# Mutating a nanobody against Cas2

The target was the CRISPR-associated endoribonuclease Cas2 from Peptoniphilus.

Target sequence: MQKDFLIKAKEDIFYEEKHLILIIYDIVDNKRRNKFFKLLSGYMISVQKSCFESHLTESEFEKLAYRIPFYIDKEEDNVRCYKLSAHGKVYNFGSEKNDAIEDIVIF

Starting nanobody, numbered sequentially along the chain: QVQLQESGGGLVQAGGSLRLSCVASGRTSGEYLTVWFRQAPGKERKFVAAILGSRLFYAESVKGRFTISRDNAKNTVHLQMNSLKPEDTAVYYCHSAHLSTLYSYWGKGTQVTVSS

Computed backbone of the complex, before any changes:
């Protein structure tokens, strides 16, 4: 009983679902690109040029995703977010550069 | 111009193994992210595994059973699937994206069916 209760409490703490998030981007203007890099650096780790990685909760990712459109030019920039855990979703911001596939969102 | 062709699917009994291949043609120079997704009938598409350079990523449900690898000489990404379970039954899709241009591509999928 007590051991089961502790295990359940520990599981509740660890059951806040985190998603592996990869973000790749092509931002044309240097000033916008530097600001965007700083935005992502507050949530994620740069793993190579124009590519960031982190494990984020759904809430953290939603906050970041809400901010992204304010940092890009929709006509010439592109940001793609891969949410790589349970659902395997791909999020695109800016101009389209994809084959047509379900679950792709263009902002 | 980039085209992706998956192969290696089929019918296999639970506990068995399959090796999927995703062959790319028409690639330009530079680095690509390659992701395997899968989709069972009536369900949402799910992440399986990804490879970016030397970095490997796995869904928790396949970690320890599946291995993603790349053969750069053949422009091929492989998914070695061991200890298959009926829950692994799905169409497996290869997705690839150029890191600099962000152009991305999807294969047509290959069916994997795991019988009990």
């Amino acid at each position: 009983m007590q051991k089961d209760f502790l295990i359940k409490a520990k599981e509740d703490i660890f059951y806040e679902e985190k998603h592996l998030i990869l973000i790749i981007y092509d931002i044309v203007d240097n000033k916008r690109r530097n600001k965007f890099f700083k935005l992502l650096s507050g949530y994620m780790i740069s793993v190579q040029k124009s590519c960031f990685e982190s494990h984020l909760t759904e809430s953290e990712f939603e906050k970041l995703a809400y901010r992204i459109p304010f940092y890009i030019d929709k006509e010439e920039d592109n940001v793609r977010c891969y949410k790589l855990s349970a659902h395997g979703k791909v999020y695109n911001f800016g101009s389209e550069k994809n084959d047509a596939i379900e679950d792709i969102v263009i902002f | 111009q980039v085209q992706l062709q998956e192969s290696g699917g089929g019918l296999v009994q639970a506990g068995g193994s399959l090796r999927l291949s995703c062959v790319a043609s028409g690639r330009t120079s530079g680095e690509y992210l390659t992701v395997w997704f899968r989709q069972a009938p009536g369900k949402e598409r799910k992440f399986v595994a990804a490879i970016l350079g030397s970095r490997l990523f796995y869904a928790e449900s396949v970690k320890g059973r599946f291995t993603i690898s790349r053969d750069n000489a053949k422009n091929t990404v492989h998914l070695q699937m061991n200890s298959l379970k009926p829950e692994d039954t799905a169409v497996y899709y290869c997705h690839s994206a150029h890191l600099s241009t962000l152009y991305s591509y999807w294969g047509k999928g290959t069916q994997v069916t795991v019988s009990s």

All structures and effects on binding here were computed, with each outcome reflecting how a structure prediction model rated the interface.

Mutant 1 combined H95M and S104H in the nanobody's CDR3 loop. H95 had rested against target Y82 and hydrogen-bonded to it, while S104 had made backbone hydrogen bonds with target K97 and D99 and a further bond to N98. The pair scored far below the starting design, and the model could not place it reliably. Losing those polar contacts may have been costly, though neither mutation was tested alone.

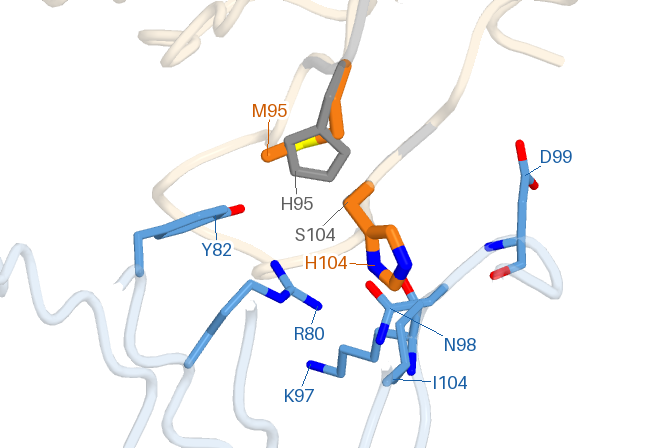
H95M and S104H overlaid on the earlier pose near target Y82, K97, N98 and D99, with old side chains gray, new ones orange and target residues blue. Throughout, dashed lines are the polar contacts of just the one model drawn; the text goes by what most predictions agree on, which may be fewer bonds.

Mutant 2 paired L33I in CDR1 with L102D in CDR3. L33 had touched target L22 and Y82, and L102 had nestled among target I24, Y25, D26, N78, V79 and R80. This came out far behind the start in the prediction, with no dependable binding pose. Burying a carboxylate beside target D26 was plausibly unfavorable, although L33I may have contributed.

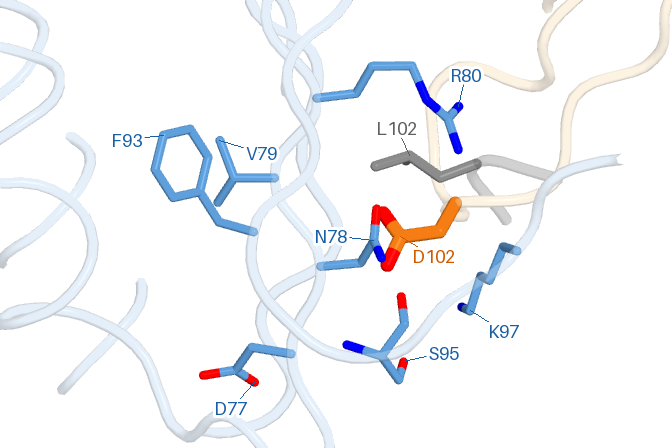
L102D overlaid on the earlier pose near target N78, V79 and R80.

Mutant 3 carried R55K in CDR2 and T101E in CDR3. R55 had formed a salt bridge with target E53, and T101 a backbone hydrogen bond with target K97. It scored far below the start. Lysine kept the positive charge and glutamate kept the backbone, so without a trustworthy pose the cause remained unclear.

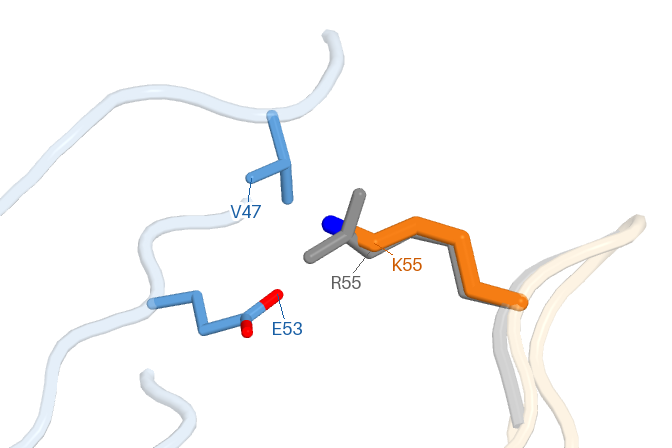
R55K overlaid on the earlier pose beside target V47 and E53.

Mutant 4 introduced L102M and Y103F in CDR3. L102 had occupied the site lined by target I24 to D26 and N78 to R80, and Y103 had leaned on target K97. The pair came out ahead in the prediction and became the working design. M102 kept the same neighbors and the backbone hydrogen bond to target R80, and F103 still met K97. Flexible methionine may have fitted more comfortably, but the unchanged contacts did not reveal which mutation helped.

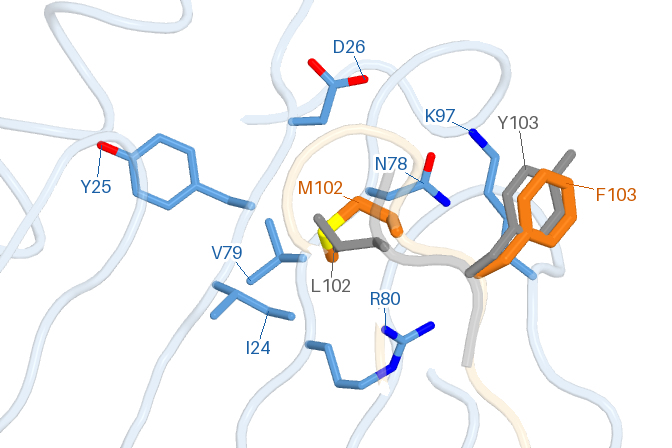
L102M and Y103F with target I24, Y25, D26, R80 and K97.

Mutant 5 made F57A in CDR2 and F103V in CDR3. The F57 ring had lain against target L20, L22 and E53, and F103 against target K97. The prediction put it far behind the working design and found no convincing pose. Removing both rings probably took away useful nonpolar surface, in unknown shares.

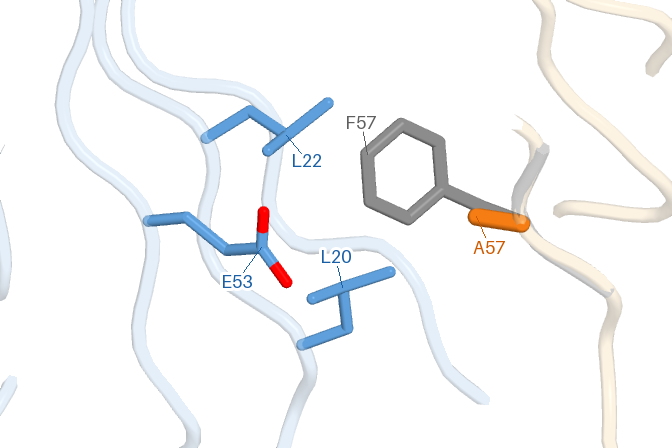
F57A overlaid on the earlier pose near target L20, L22 and E53.

Mutant 6 was M102W alone, replacing the methionine held between target I24 to D26 and N78 to R80. It scored far below the working design, and its placement was uncertain. A site that accepted leucine and methionine likely had too little room for a rigid double ring.

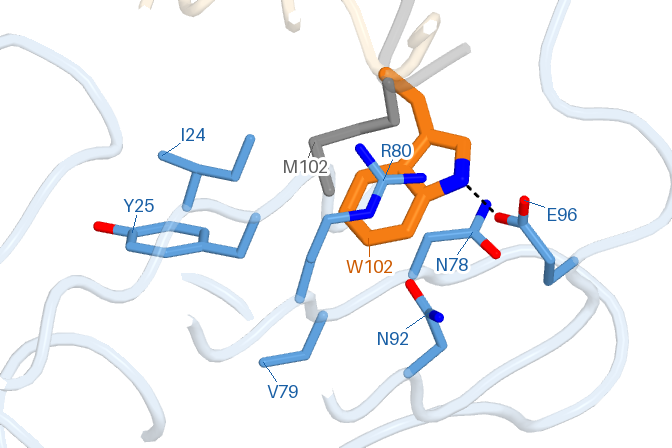
M102W among target I24, Y25, N78, V79 and R80.

Mutant 7 joined S100F and Y105D in CDR3. S100 had only grazed target D26, while Y105 had rested on target D99. Together they came out far behind in the prediction, without a reliable pose. Aspartate may have been repelled by target D99, or the new phenylalanine may have disturbed the loop.

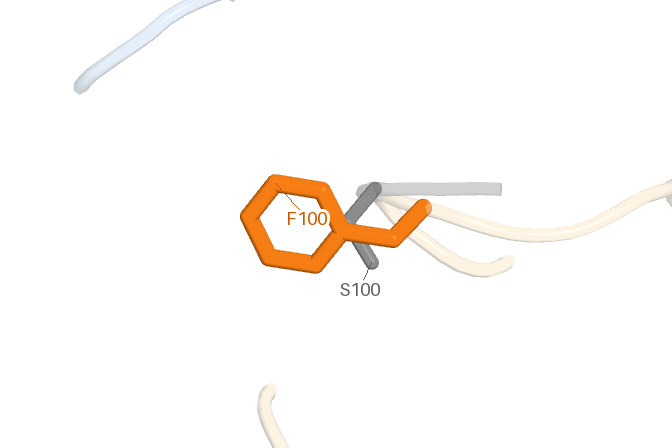
S100F overlaid on the earlier pose, with no target residue close enough to draw.

Mutant 8 was H95R, at the histidine that touched and hydrogen-bonded to target Y82. This single mutation scored far below the working design and left the pose unresolved. Together with mutant 1, it suggested that the compact histidine ring suited Y82 in a way that long, flexible side chains did not.

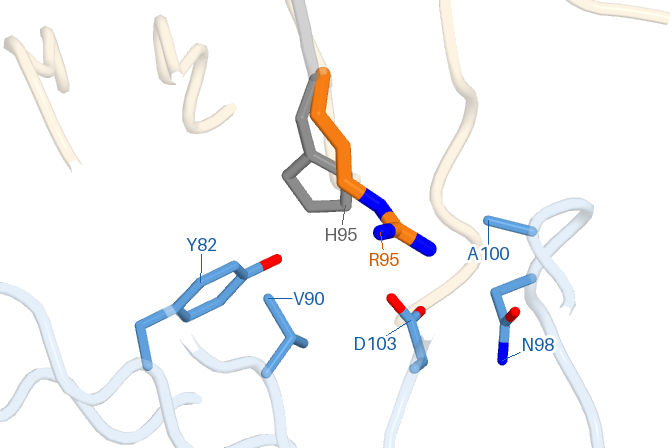
H95R overlaid on the earlier pose near target Y82, V90 and N98.

Mutant 9 placed A97I in CDR3, where alanine had scarcely reached target I24, R80 and Y82. It fell far behind in the prediction, and no clear pose emerged. Isoleucine branches right beside the backbone, which may have crowded its neighbors or strained the loop.

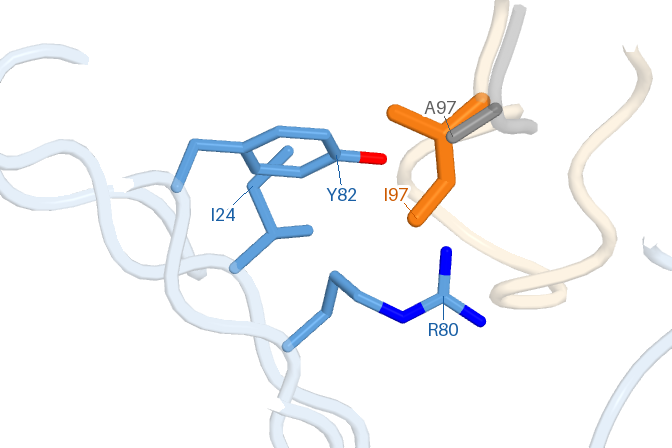
A97I beside target I24, R80 and Y82.

Mutant 10 was F57Y, adding a hydroxyl to the ring that lay against target L20, L22 and E53. It scored above the working design and was carried forward. Y57 retained those contacts and gained a hydrogen bond to target E53. Tyrosine apparently suited this mixed patch, offering a ring to the leucines and a hydrogen bond donor to the carboxylate.

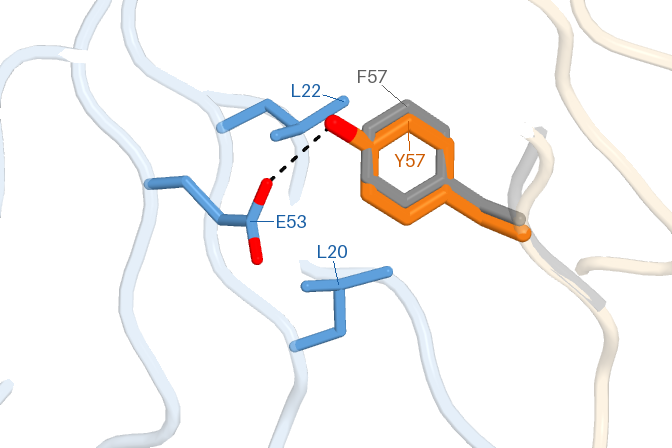
F57Y with target L20, L22 and E53.

Mutant 11 was A97L, again enlarging the alanine that lightly brushed target I24, R80 and Y82. It came out ahead in the prediction and became the working design. L97 now sat snugly against all three. Elsewhere, binder L33 reached target I24, binder F37 shifted from target L84 to V90, and binder S104 hydrogen-bonded to target R80, while binder Y57 and L99 lost touch with target L22 and Q48, respectively. Leucine branches farther from the backbone than isoleucine, which probably let it fill the gap without crowding, although the isoleucine mutant had also lacked F57Y.

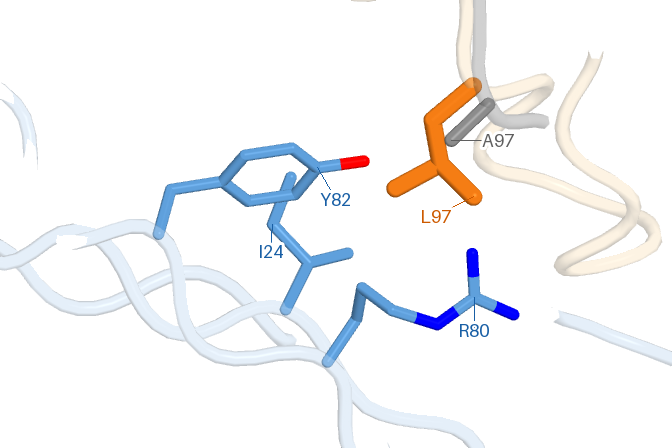
A97L beside target I24, R80 and Y82.

Mutant 12 combined L99V and S100R in CDR3. L99 had touched target I24, and S100 had no consistent partner. The pair scored about level with the working design and was not kept. V99 still reached I24, R100 merely skimmed target D26, and binder E44 lost its hydrogen bond to target H87. The arginine formed no salt bridge, which may be why the added charge brought no evident gain.

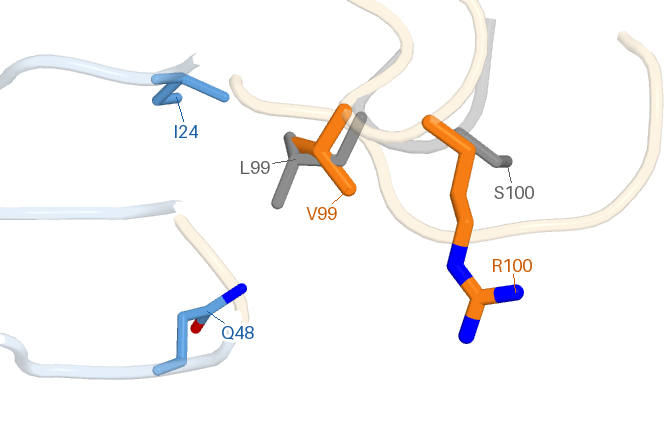
L99V and S100R near target I24 and Q48.

Mutant 13 was S104R, replacing the serine now hydrogen-bonded to target R80. It came out far behind in the prediction. R104 pressed against target R80 and N92 and formed a salt bridge with target D99. Binder M102 gained contact with R80, and binder E44 traded its bond to target H87 for a salt bridge with K89. The likely problem was that a hydrogen bond to R80 gave way to two positive charges close together, outweighing the new contacts.

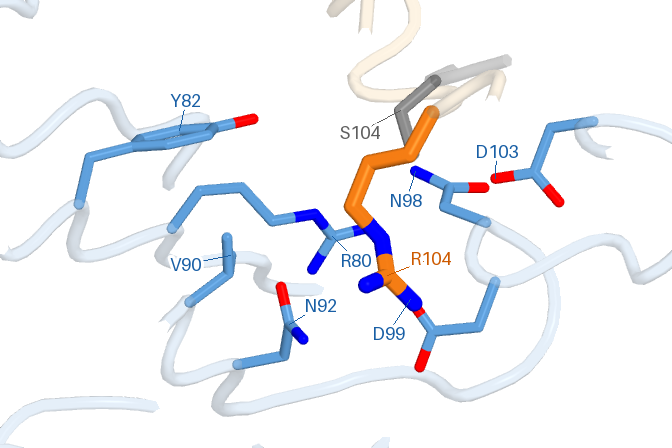
S104R among target R80, Y82, N92 and D99.

Mutant 14 tested L99V alone, shortening the side chain that met target I24. The prediction was essentially unchanged, and leucine stayed. V99 preserved the contact, so a smaller nonpolar residue seemed sufficient. This also implied that S100R had done little in mutant 12.

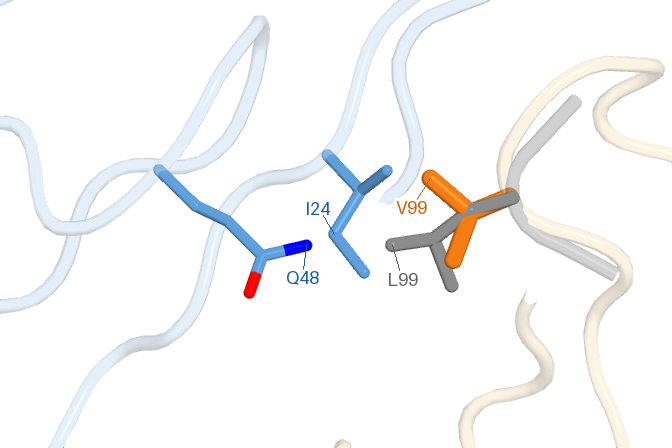
L99V near target I24 and Q48.

Mutant 15 was R55N in CDR2. In the working design, R55 lay against target V47 and hydrogen-bonded to its backbone. The mutant scored below that design. N55 made only glancing contact with target Q48. Binder L33 lost target L22 and I24, and binder L99 also lost I24, though binder Y57 regained L22. Asparagine was probably too short to hold V47, loosening the nearby packing.

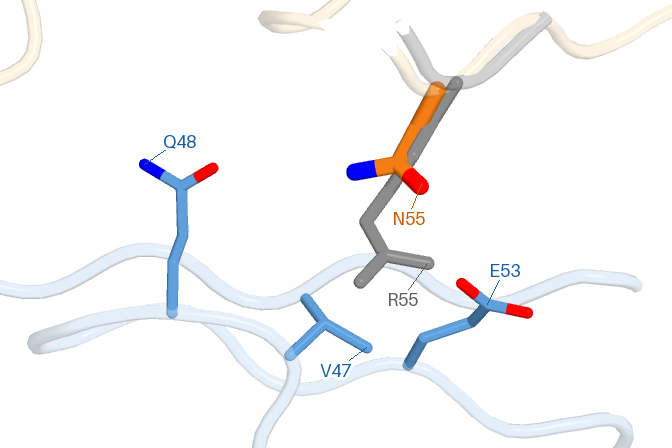
R55N near target V47, Q48 and E53.

Mutant 16 was Y57E, at the tyrosine that touched target L20 and hydrogen-bonded to target E53. It landed far behind in the prediction, with no credible pose. Glutamate removed the ring and would have put a negative charge beside E53, both plausible penalties.

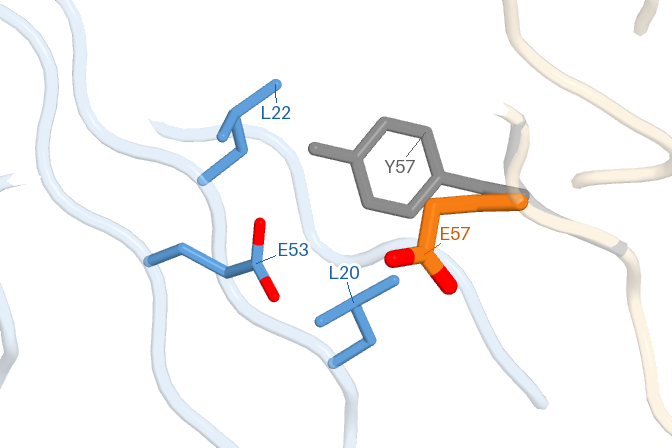
Y57E overlaid on the earlier pose near target L20, L22 and E53.

Mutant 17 was L99F, enlarging the leucine next to target I24. It scored about the same as the working design and was not adopted. F99 touched both I24 and target C51, and binder Y57 regained target L22, but binder L33 lost I24. The gains and the loss may have cancelled out.

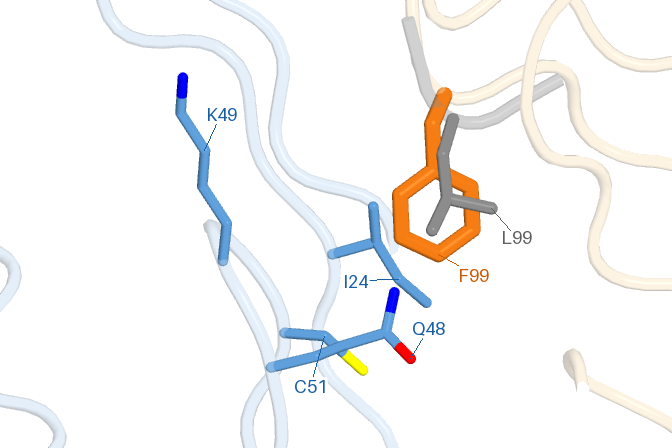
L99F with target I24, Q48, K49 and C51.

The best design was mutant 11, carrying F57Y, A97L, L102M and Y103F. It scored far above the starting nanobody, with a confidently predicted interface.

Final sequence: QVQLQESGGGLVQAGGSLRLSCVASGRTSGEYLTVWFRQAPGKERKFVAAILGSRLYYAESVKGRFTISRDNAKNTVHLQMNSLKPEDTAVYYCHSLHLSTMFSYWGKGTQVTVSS

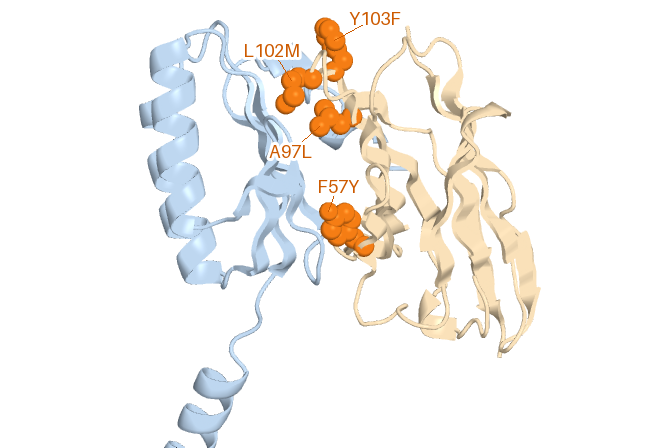
The whole final complex, with the target pale blue, the binder pale orange and the side chains that differ from the start as orange spheres.

The predictions favored a binder that covered the Cas2 strands around I24, R80 and Y82 with well-fitted CDR3 side chains. That meant histidine at 95 to bond with target Y82, leucine at 97 to fill the adjacent gap, and a small polar serine at 104 to meet target R80. Position 102 suited a flexible nonpolar residue, with methionine doing best in combination with F103. In CDR2, the predictions preferred tyrosine at 57 for target L20 and E53, and a long arginine at 55 to reach target V47. Binder position 99 was more forgiving, accepting valine, leucine or phenylalanine.

The predictions disfavored like charges brought together, as with binder R104 near target R80 and probably binder E57 near target E53. They also went against arginine at 95, isoleucine at 97, tryptophan at 102 and, less sharply, asparagine at 55. Extra bulk appeared to help only where its shape and polarity matched the space available.